A tryptophan marks one side of the binding site on the target, a substrate-binding domain-containing protein from Streptomycetaceae. The rest of the site includes an exposed strand edge and several helices. The binder was a 64-residue minibinder.

Target sequence: MFRADQPRARRGVHREVGRGTAGEVADGKADIAIATLGGSVPLPPGLVASGLLEEPYALVHPTGHTAPRSLPLVDWAENCGSYTRDWWAAQDWIPEATVEADDDGAVLSLVSGGHGMAIMPALSLVGAADSVTITDLGVERPTRRVGYVTTSELAGSAGVRALVRELRAAAPQRKGLPQ

Starting binder: MLLRVRVIRRDGRLVFIVDEDGRRTEIVAEDRDGPDSILAYLLRLLNRSPDGIAIRMVDEDDED

Computed backbone of the complex, before any changes:
């Protein structure tokens, strides 16, 4: 049985999300870094952040399952679920995760095989097989803000504007459907 | 994990160049045979964590 939510003494304190790629921008090695915005970590001086999209989380379960919320919850080691942990704790239907996968591809394989359900960011589900079904979690569903970090000097530059425009390009419909 | 993406401009389009595990992938913006969302593609390479992606514009006459 896996559990990742108990404070394992203070040794569970983790490094700040997004710190390494913001360093690439600060060092002039990159023009922008992609980041999850709205965490507790302030940006280094001289950097600015802006949104690209608000990504909702959704329930992923085996297609045709009649009671998907009763399945074991699958989590994974690099889940950015820290942005949704308060929401998870507030839901009385969400069990402790009893299955932990190495990555989100492994999560989808486990769900497809009928071994569990998961709560995943929507972009992670682009191109998912028809063997899994994606269910909306409702109006209070958690989201994450995906955005970019750049320098204040570069933020208005033609290069960064072009990059951002391409990164914002709308996702098309389900796989296999004409746009 | 850190994914470094280089972007060049070719024939008026941005080309995203991803080098990972000795494999080079080029993703041409607005290519009909390319991914539907470049952001979603990059996120999938890093187990859908956005916080490891760094992007740099590079001139076609890149000297780096």
């Amino acid at each position: 049985m896996f559990r990742a939510d108990q404070p394992r003494a203070r040794r569970g304190v983790h490094r700040e999300v997004g710190r390494g790629t913001a360093g690439e921008v600060a060092d002039g090695k990159a023009d922008i870094a992609i980041a999850t915005l709205g965490g507790s970590v302030p940006l280094p001086p001289g950097l600015v952040a802006s949104g690209l999209l608000e990504e909702p989380y959704a329930l992923v379960h085996p297609t045709g399952h009649t009671a998907p919320r009763s399945l074991p919850l699958v989590d994974w080691a690099e889940n950015c679920g820290s942005y949704t942990r308060d929401w998870w704790a507030a839901q009385d239907w969400i069990p402790e995760a009893t299955v932990e996968a190495d990555d989100d591809g492994a999560v989808l394989s486990l769900v497809s095989g009928g071994h569990g359900m998961a709560i995943m960011p929507a972009l992670s589900l682009v191109g998912a097989a028809d063997s899994v079904t994606i269910t909306d979690l409702g109006v209070e569903r958690p989201t994450r803000r995906v955005g970019y970090v750049t320098t204040s000097e570069l933020a208005g530059s033609a290069g960064v504007r072009a990059l951002v425009r391409e990164l914002r390009a709308a996702a098309p419909q389900r796989k296999g459907l004409p746009q | 994990m850190l994914l470094r993406v280089r972007v060049i401009r070719r024939d008026g389009r941005l080309v995203f160049i991803v080098d990972e595990d000795g494999r080079r992938t080029e993703i041409v913006a607005e290519d009909r045979d390319g991914p539907d969302s470049i952001l979603a593609y990059l996120l999938r390479l890093l187990n859908r964590s956005p916080d490891g992606i760094a992007i740099r514009m590079v001139d076609e006459d890149d000297e780096d």

All structures and outcomes here came from computation, and remain plausible predictions that no experiment has checked. Each candidate carried three replacements in the binder and was compared with the template, the best design up to that point.

In the starting design, binder I53 and I55 paired their backbone with target D31, I32 and I34, while the binder's helix lay against target L53, D104 and L123.

## Candidate 1

D36E/I38A/I55A scored above the starting design and became the template. Binder D36 and I38 had only grazed the target, and their replacements made no steady contact. A55 kept the backbone hydrogen bonds to target D31 and I32 but gave up isoleucine's packing against I32, I34, L163 and L167. The binder shifted, bringing its L39 against target A170. The lost packing did not explain the gain, though the new pose may have.

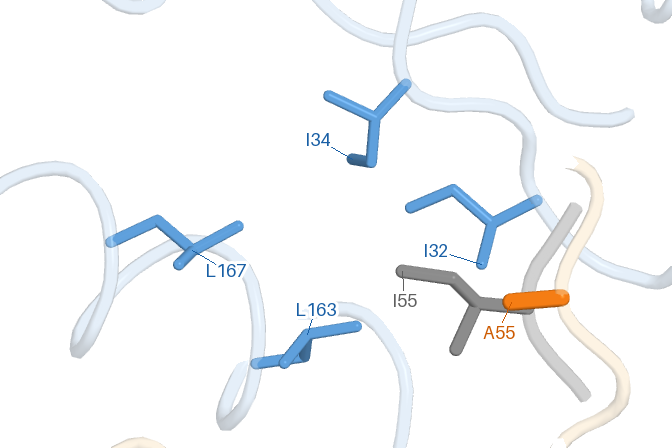
I55A near target I32, I34, L163 and L167, with the old side chain gray, the new one orange and target residues blue. Throughout, dashed lines are the polar contacts of just the one model drawn; a bond that most other predictions lack is treated as absent in the text.

## Candidate 2

R32G/L43V/N47D came out behind in the prediction. Glycine removed binder R32's salt bridge to target E166. Binder L43 had reached target E55, L123, S124 and V146, whereas the shorter valine held only L123. Binder N47 had hydrogen-bonded to target D104, S124 and R144. Aspartate formed a salt bridge with R144 but put a negative charge beside D104, a probable cost.

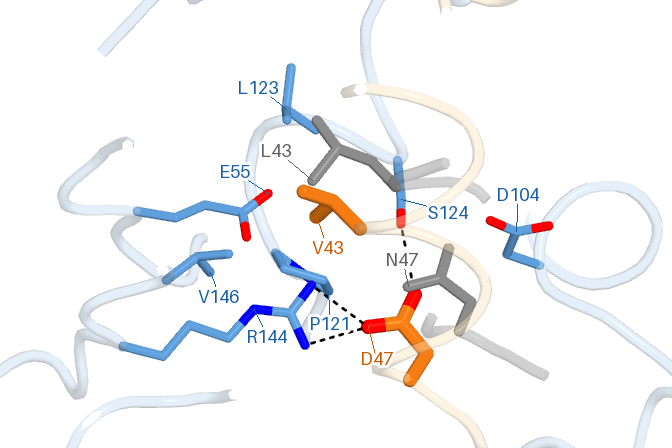
N47D and L43V among target D104, L123, S124 and R144.

## Candidate 3

L2P/N47S/A55I was predicted to impair binding. Serine retained only the hydrogen bond to target R144, apparently too short to span the neighboring partners. Proline lost the contact with target G20 and removed a backbone NH from a binder strand. Any benefit from I55's renewed packing on target I32, I34 and L163 was outweighed.

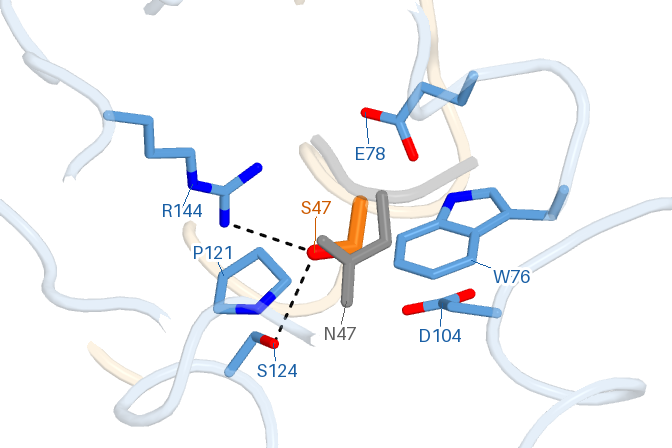
N47S near target W76, D104, S124 and R144.

## Candidate 4

L39N/A54M/A55Q scored far below the template. No reliable pose emerged, so the new contacts were unknown. Binder L39 had rested on target L53, A170 and A171, a nonpolar patch probably ill suited to asparagine. Two longer side chains may also have crowded the paired strand.

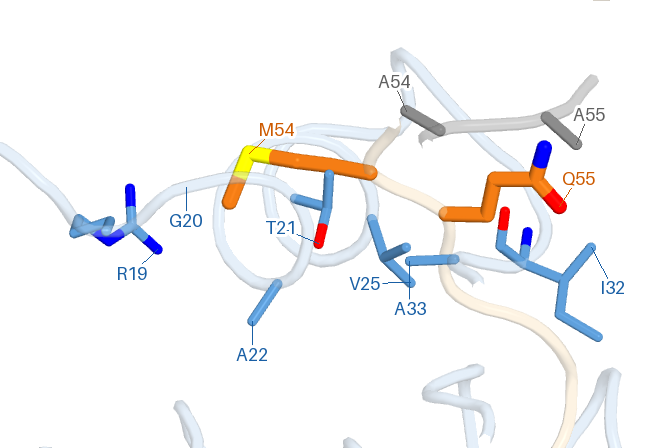
A55Q and A54M laid onto the template's pose, near target T21, I32 and A33.

## Candidate 5

L39Y/A54V/R56E was expected to be a much weaker binder. Yet tyrosine added contacts with target L167 and P172, valine added target A30, and binder R56 had made only glancing contacts. Packing alone did not explain the result, although E56 may have been disfavored near the acidic target D31.

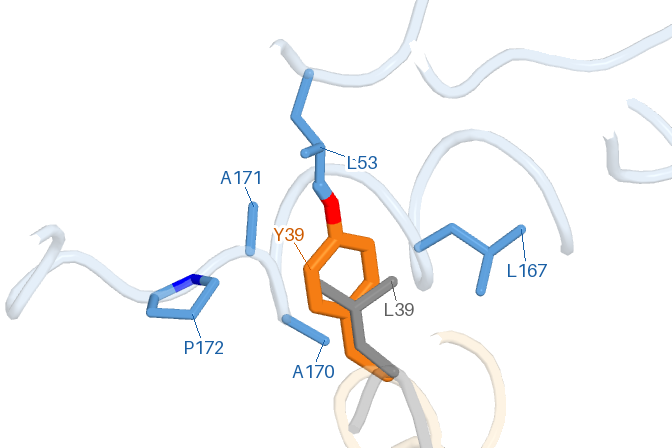
L39Y against target L53, L167, A170, A171 and P172.

## Candidate 6

By the score, L39V/R44M/R56N was inferior. Valine exchanged target L53 for L167, and methionine loosened binder R44's contact with target S124. N56 gained a hydrogen bond to the backbone of target K29, but unchanged binder N47 and A54 lost their packing on target W76 and E24, respectively. Several small losses may have added up.

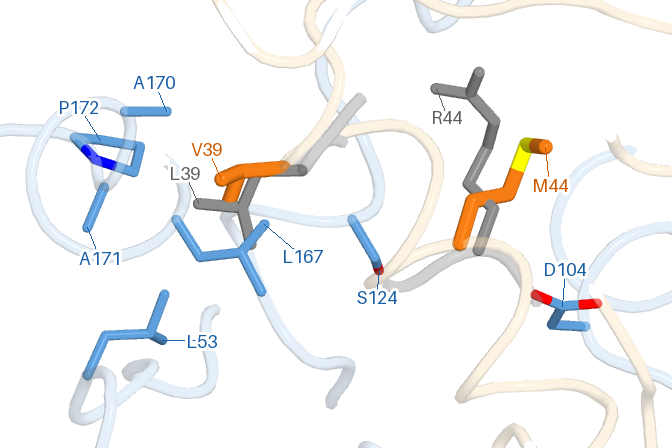
L39V and R44M near target L53, S124, L167 and A170.

## Candidate 7

S37G/A55I/M57F came out ahead in the prediction and became the new template. Position 37 made no steady contact before or after. I55 packed on target I32. F57 kept methionine's backbone bond to target D31 and its packing on G159 and L163, while trading I32 for V160. An aromatic ring plausibly suited that nonpolar surface. Binder F16 also settled onto target A162 and E166, while binder L2 let go of target G20, T21 and E24. Since A55I had appeared in a losing candidate too, its own contribution remained uncertain.

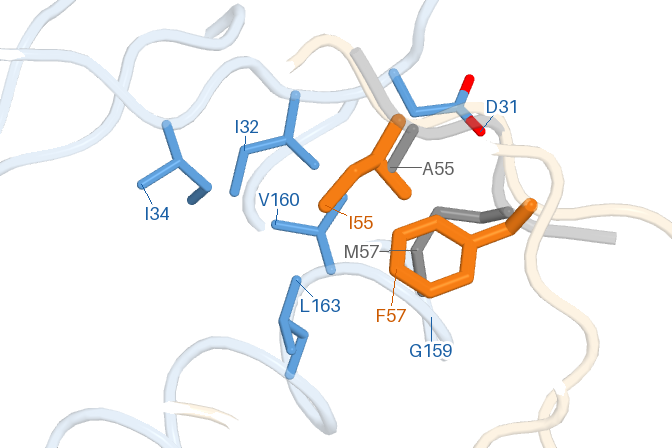
M57F and A55I near target D31, I32, G159, V160 and L163.

## Candidate 8

L2V/R32Y/R56F was predicted to impair binding greatly. Tyrosine made no steady contact where binder R32 had formed a salt bridge with target E166 and packed on A169 and A170. F56 replaced a hydrogen bond to target K29 with packing. The pose shifted, and although V2 reached target T21 and E24, binder F16 left target A162 and E166. The hold on that helix probably mattered more.

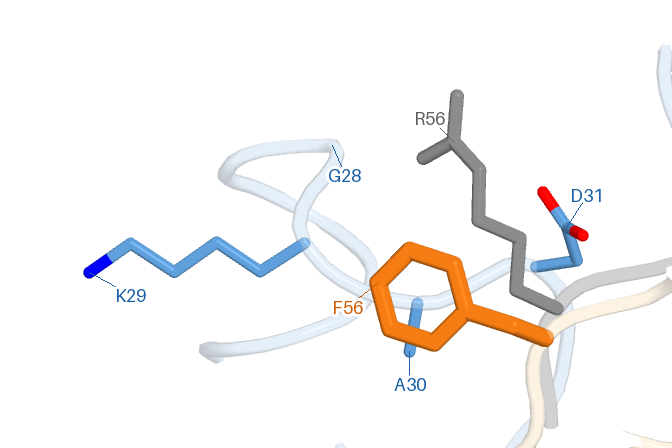
R56F beside target K29, A30 and D31.

## Candidate 9

F16L/L42F/R44E scored below the template. Binder F16 had covered target A162, L163 and E166, but leucine only brushed L163. F42 packed on target I34 and L163 instead of L167. E44 brought a negative charge near target D104, suggesting repulsion like that in candidate 2.

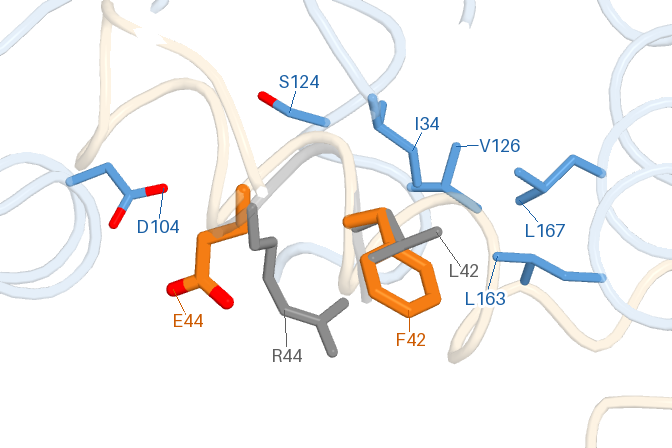
L42F and R44E near target I34, D104, L163 and L167.

## Candidate 10

L43V/N47E/P50S fell far behind in the prediction. Valine again lost target E55 and V146, and serine largely gave up binder P50's packing on target E78 and C80. Glutamate formed a salt bridge with target R144 but lost asparagine's bonds to W76, D104 and S124. An amide both donates and accepts hydrogen bonds, which probably suited these mixed partners better than a carboxylate did.

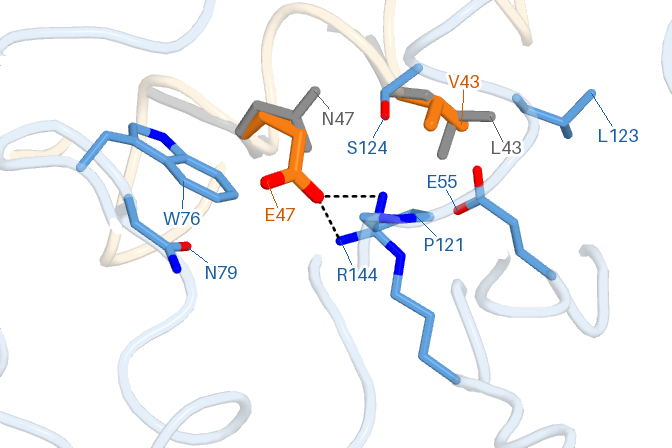
N47E and L43V among target E55, W76, L123, S124 and R144.

## Candidate 11

L46S/P50H/F57I was far inferior by the score. Binder L46 had packed on target A35, R144 and V146, and the small, polar serine lost all three. H50 exchanged target C80 for R15, and the pose shifted. I57 kept most of phenylalanine's contacts, so the loss at position 46 was the likelier cause.

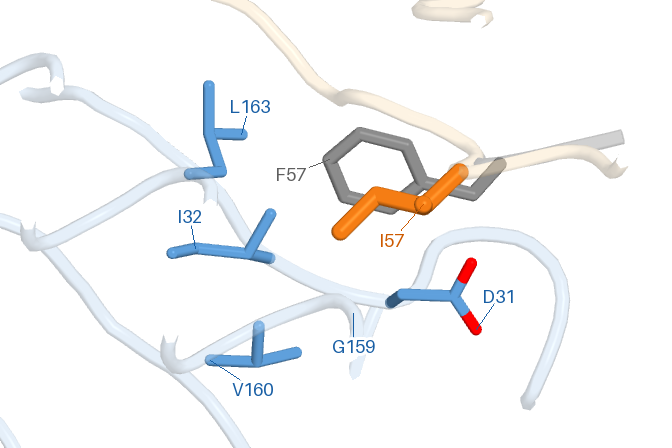
F57I near target D31, G159, V160 and L163.

## Candidate 12

Much weaker binding was expected of R32G/N47Q/D51V. Glycine again removed the salt bridge to target E166, while V51 preserved the backbone bond to target T21. Glutamine, one methylene longer than asparagine, kept only the bond to target S124. Position 47 therefore seemed to depend on length as well as on the amide.

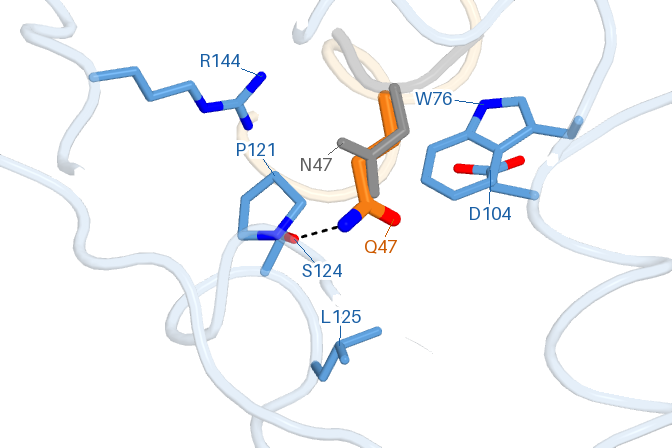
N47Q near target W76, D104, S124 and R144.

## Candidate 13

D33N/D51N/I53W scored well below the template. Position 33 lost only a faint contact with target V126, and the backbone bonds from positions 51 and 53 to target T21 and I34 survived. However, the binder moved, and its R32 lost target E166. The bulky tryptophan may have forced that shift.

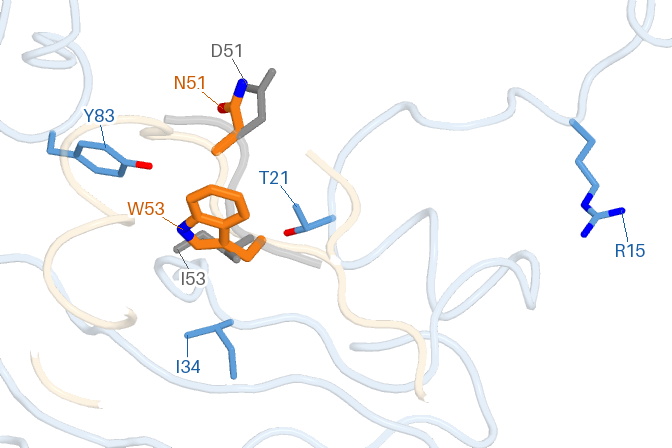
D51N and I53W near target R15, T21 and I34.

## Candidate 14

The prediction put F16M/R32Y/L39I far behind. Neither M16 nor Y32 made steady contact, and I39 lost target A171. Binder L42 also left target L167. All these losses fell on the same target helix, which supported its likely role as an anchor.

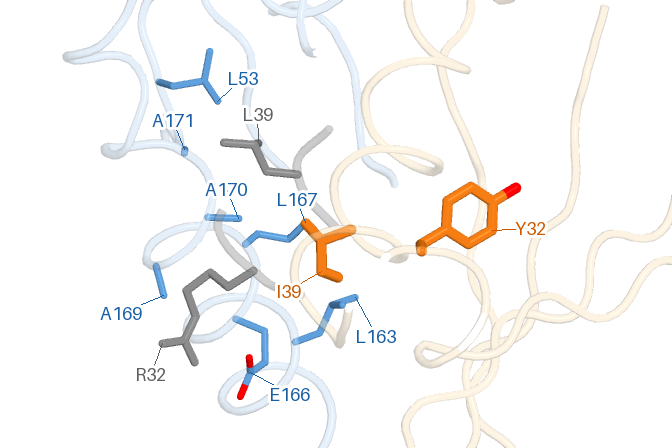
L39I and R32Y along target E166, L167, A170 and A171.

## Candidate 15

F16H/G52V/I53Y was far inferior by the score. Its placement was too uncertain to give contacts. Histidine made position 16 more polar, and valine added bulk where binder G52 skimmed target T21, I34 and A35. Together with the large tyrosine, this may have disturbed the strand pairing.

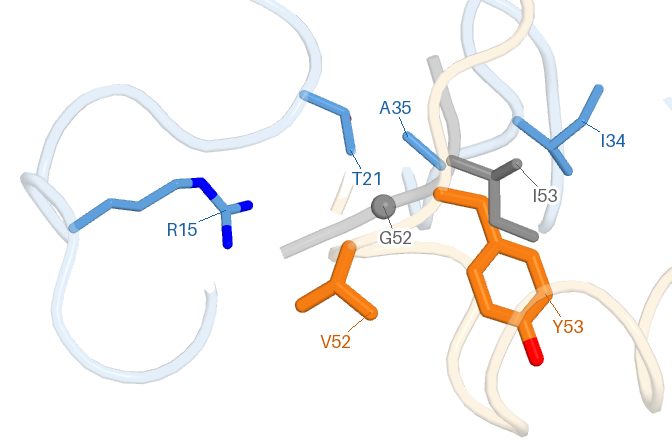
I53Y and G52V near target T21, I34 and A35.

## Candidate 16

D33E/D51M/I53R was expected to bind far more weakly. Position 33 again lost its faint contact, and the backbone bonds to target T21 and I34 held. Further away, binder P35 and L39 lost target V126 and A171, respectively. The local contacts offered little explanation, although all three larger residues tried at position 53 had accompanied large losses.

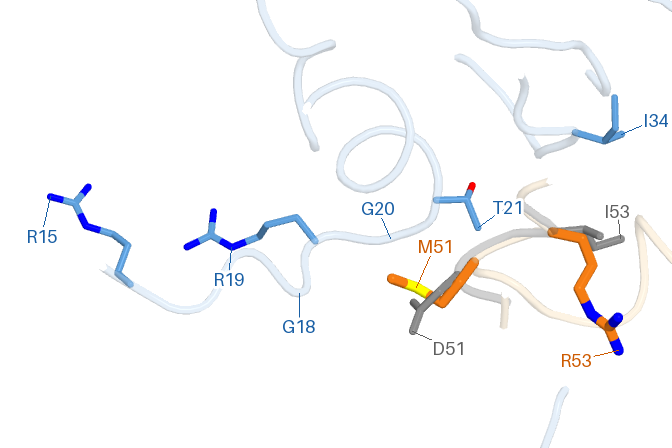
I53R and D51M near target R15, T21 and I34.

## Candidate 17

L2Y/L39E/L43Q came out far behind in the prediction. Y2 gained a hydrogen bond to target E24, and E39 a salt bridge with target R174. However, E39 lost target L167 and A171, and Q43 retained only target L123. The new polar bonds apparently could not repay the packing of two leucines.

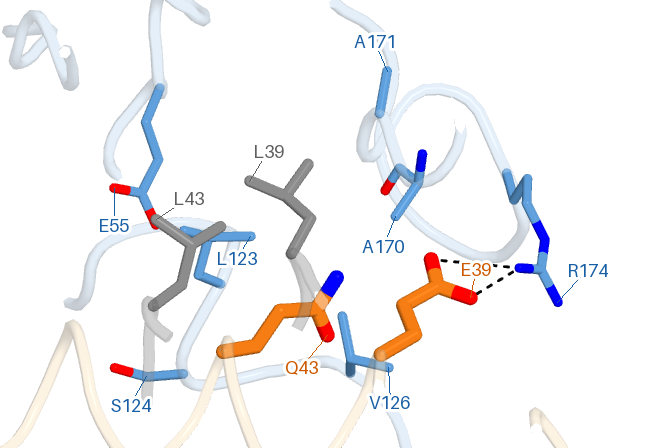
L43Q and L39E near target L123, A170, A171 and R174.

## The final design

Candidate 7 was the best overall and scored far above the start, with a confidently predicted interface. It carried D36E, S37G, I38A and M57F, with position 55 back at isoleucine.

Final binder: MLLRVRVIRRDGRLVFIVDEDGRRTEIVAEDRDGPEGALAYLLRLLNRSPDGIAIRFVDEDDED

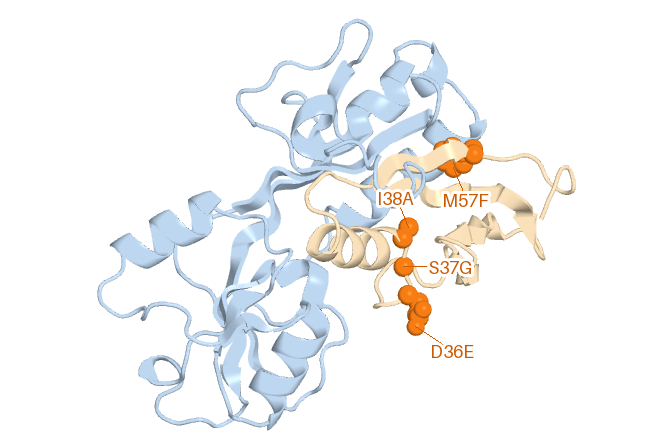
The final complex, with the target pale blue, the binder pale orange and side chains that differ from the start as orange spheres.

## What the target wants

Because replacements came in groups, the preferences at single positions were inferences. The predictions favored a binder strand paired with target D31, I32 and I34, with isoleucine at 53, alanine or isoleucine at 55, and a large hydrophobic residue such as phenylalanine at 57.

Along the target helix bearing L163 and E166, they favored binder F16 for packing, R32 for the salt bridge, and leucines at 39 and 42. Leucines at 43 and 46 covered the surface around target V146, and binder P50 rested on target E78 and C80. Asparagine at 47 had the length and polarity to link target W76, D104, S124 and R144, while binder R48 complemented D104.

The predictions disfavored acidic residues near target D104, shorter or polar substitutes for the interface leucines, and extra bulk at binder positions 52 to 54. New contacts from binder position 2 never made up for losses at these main sites.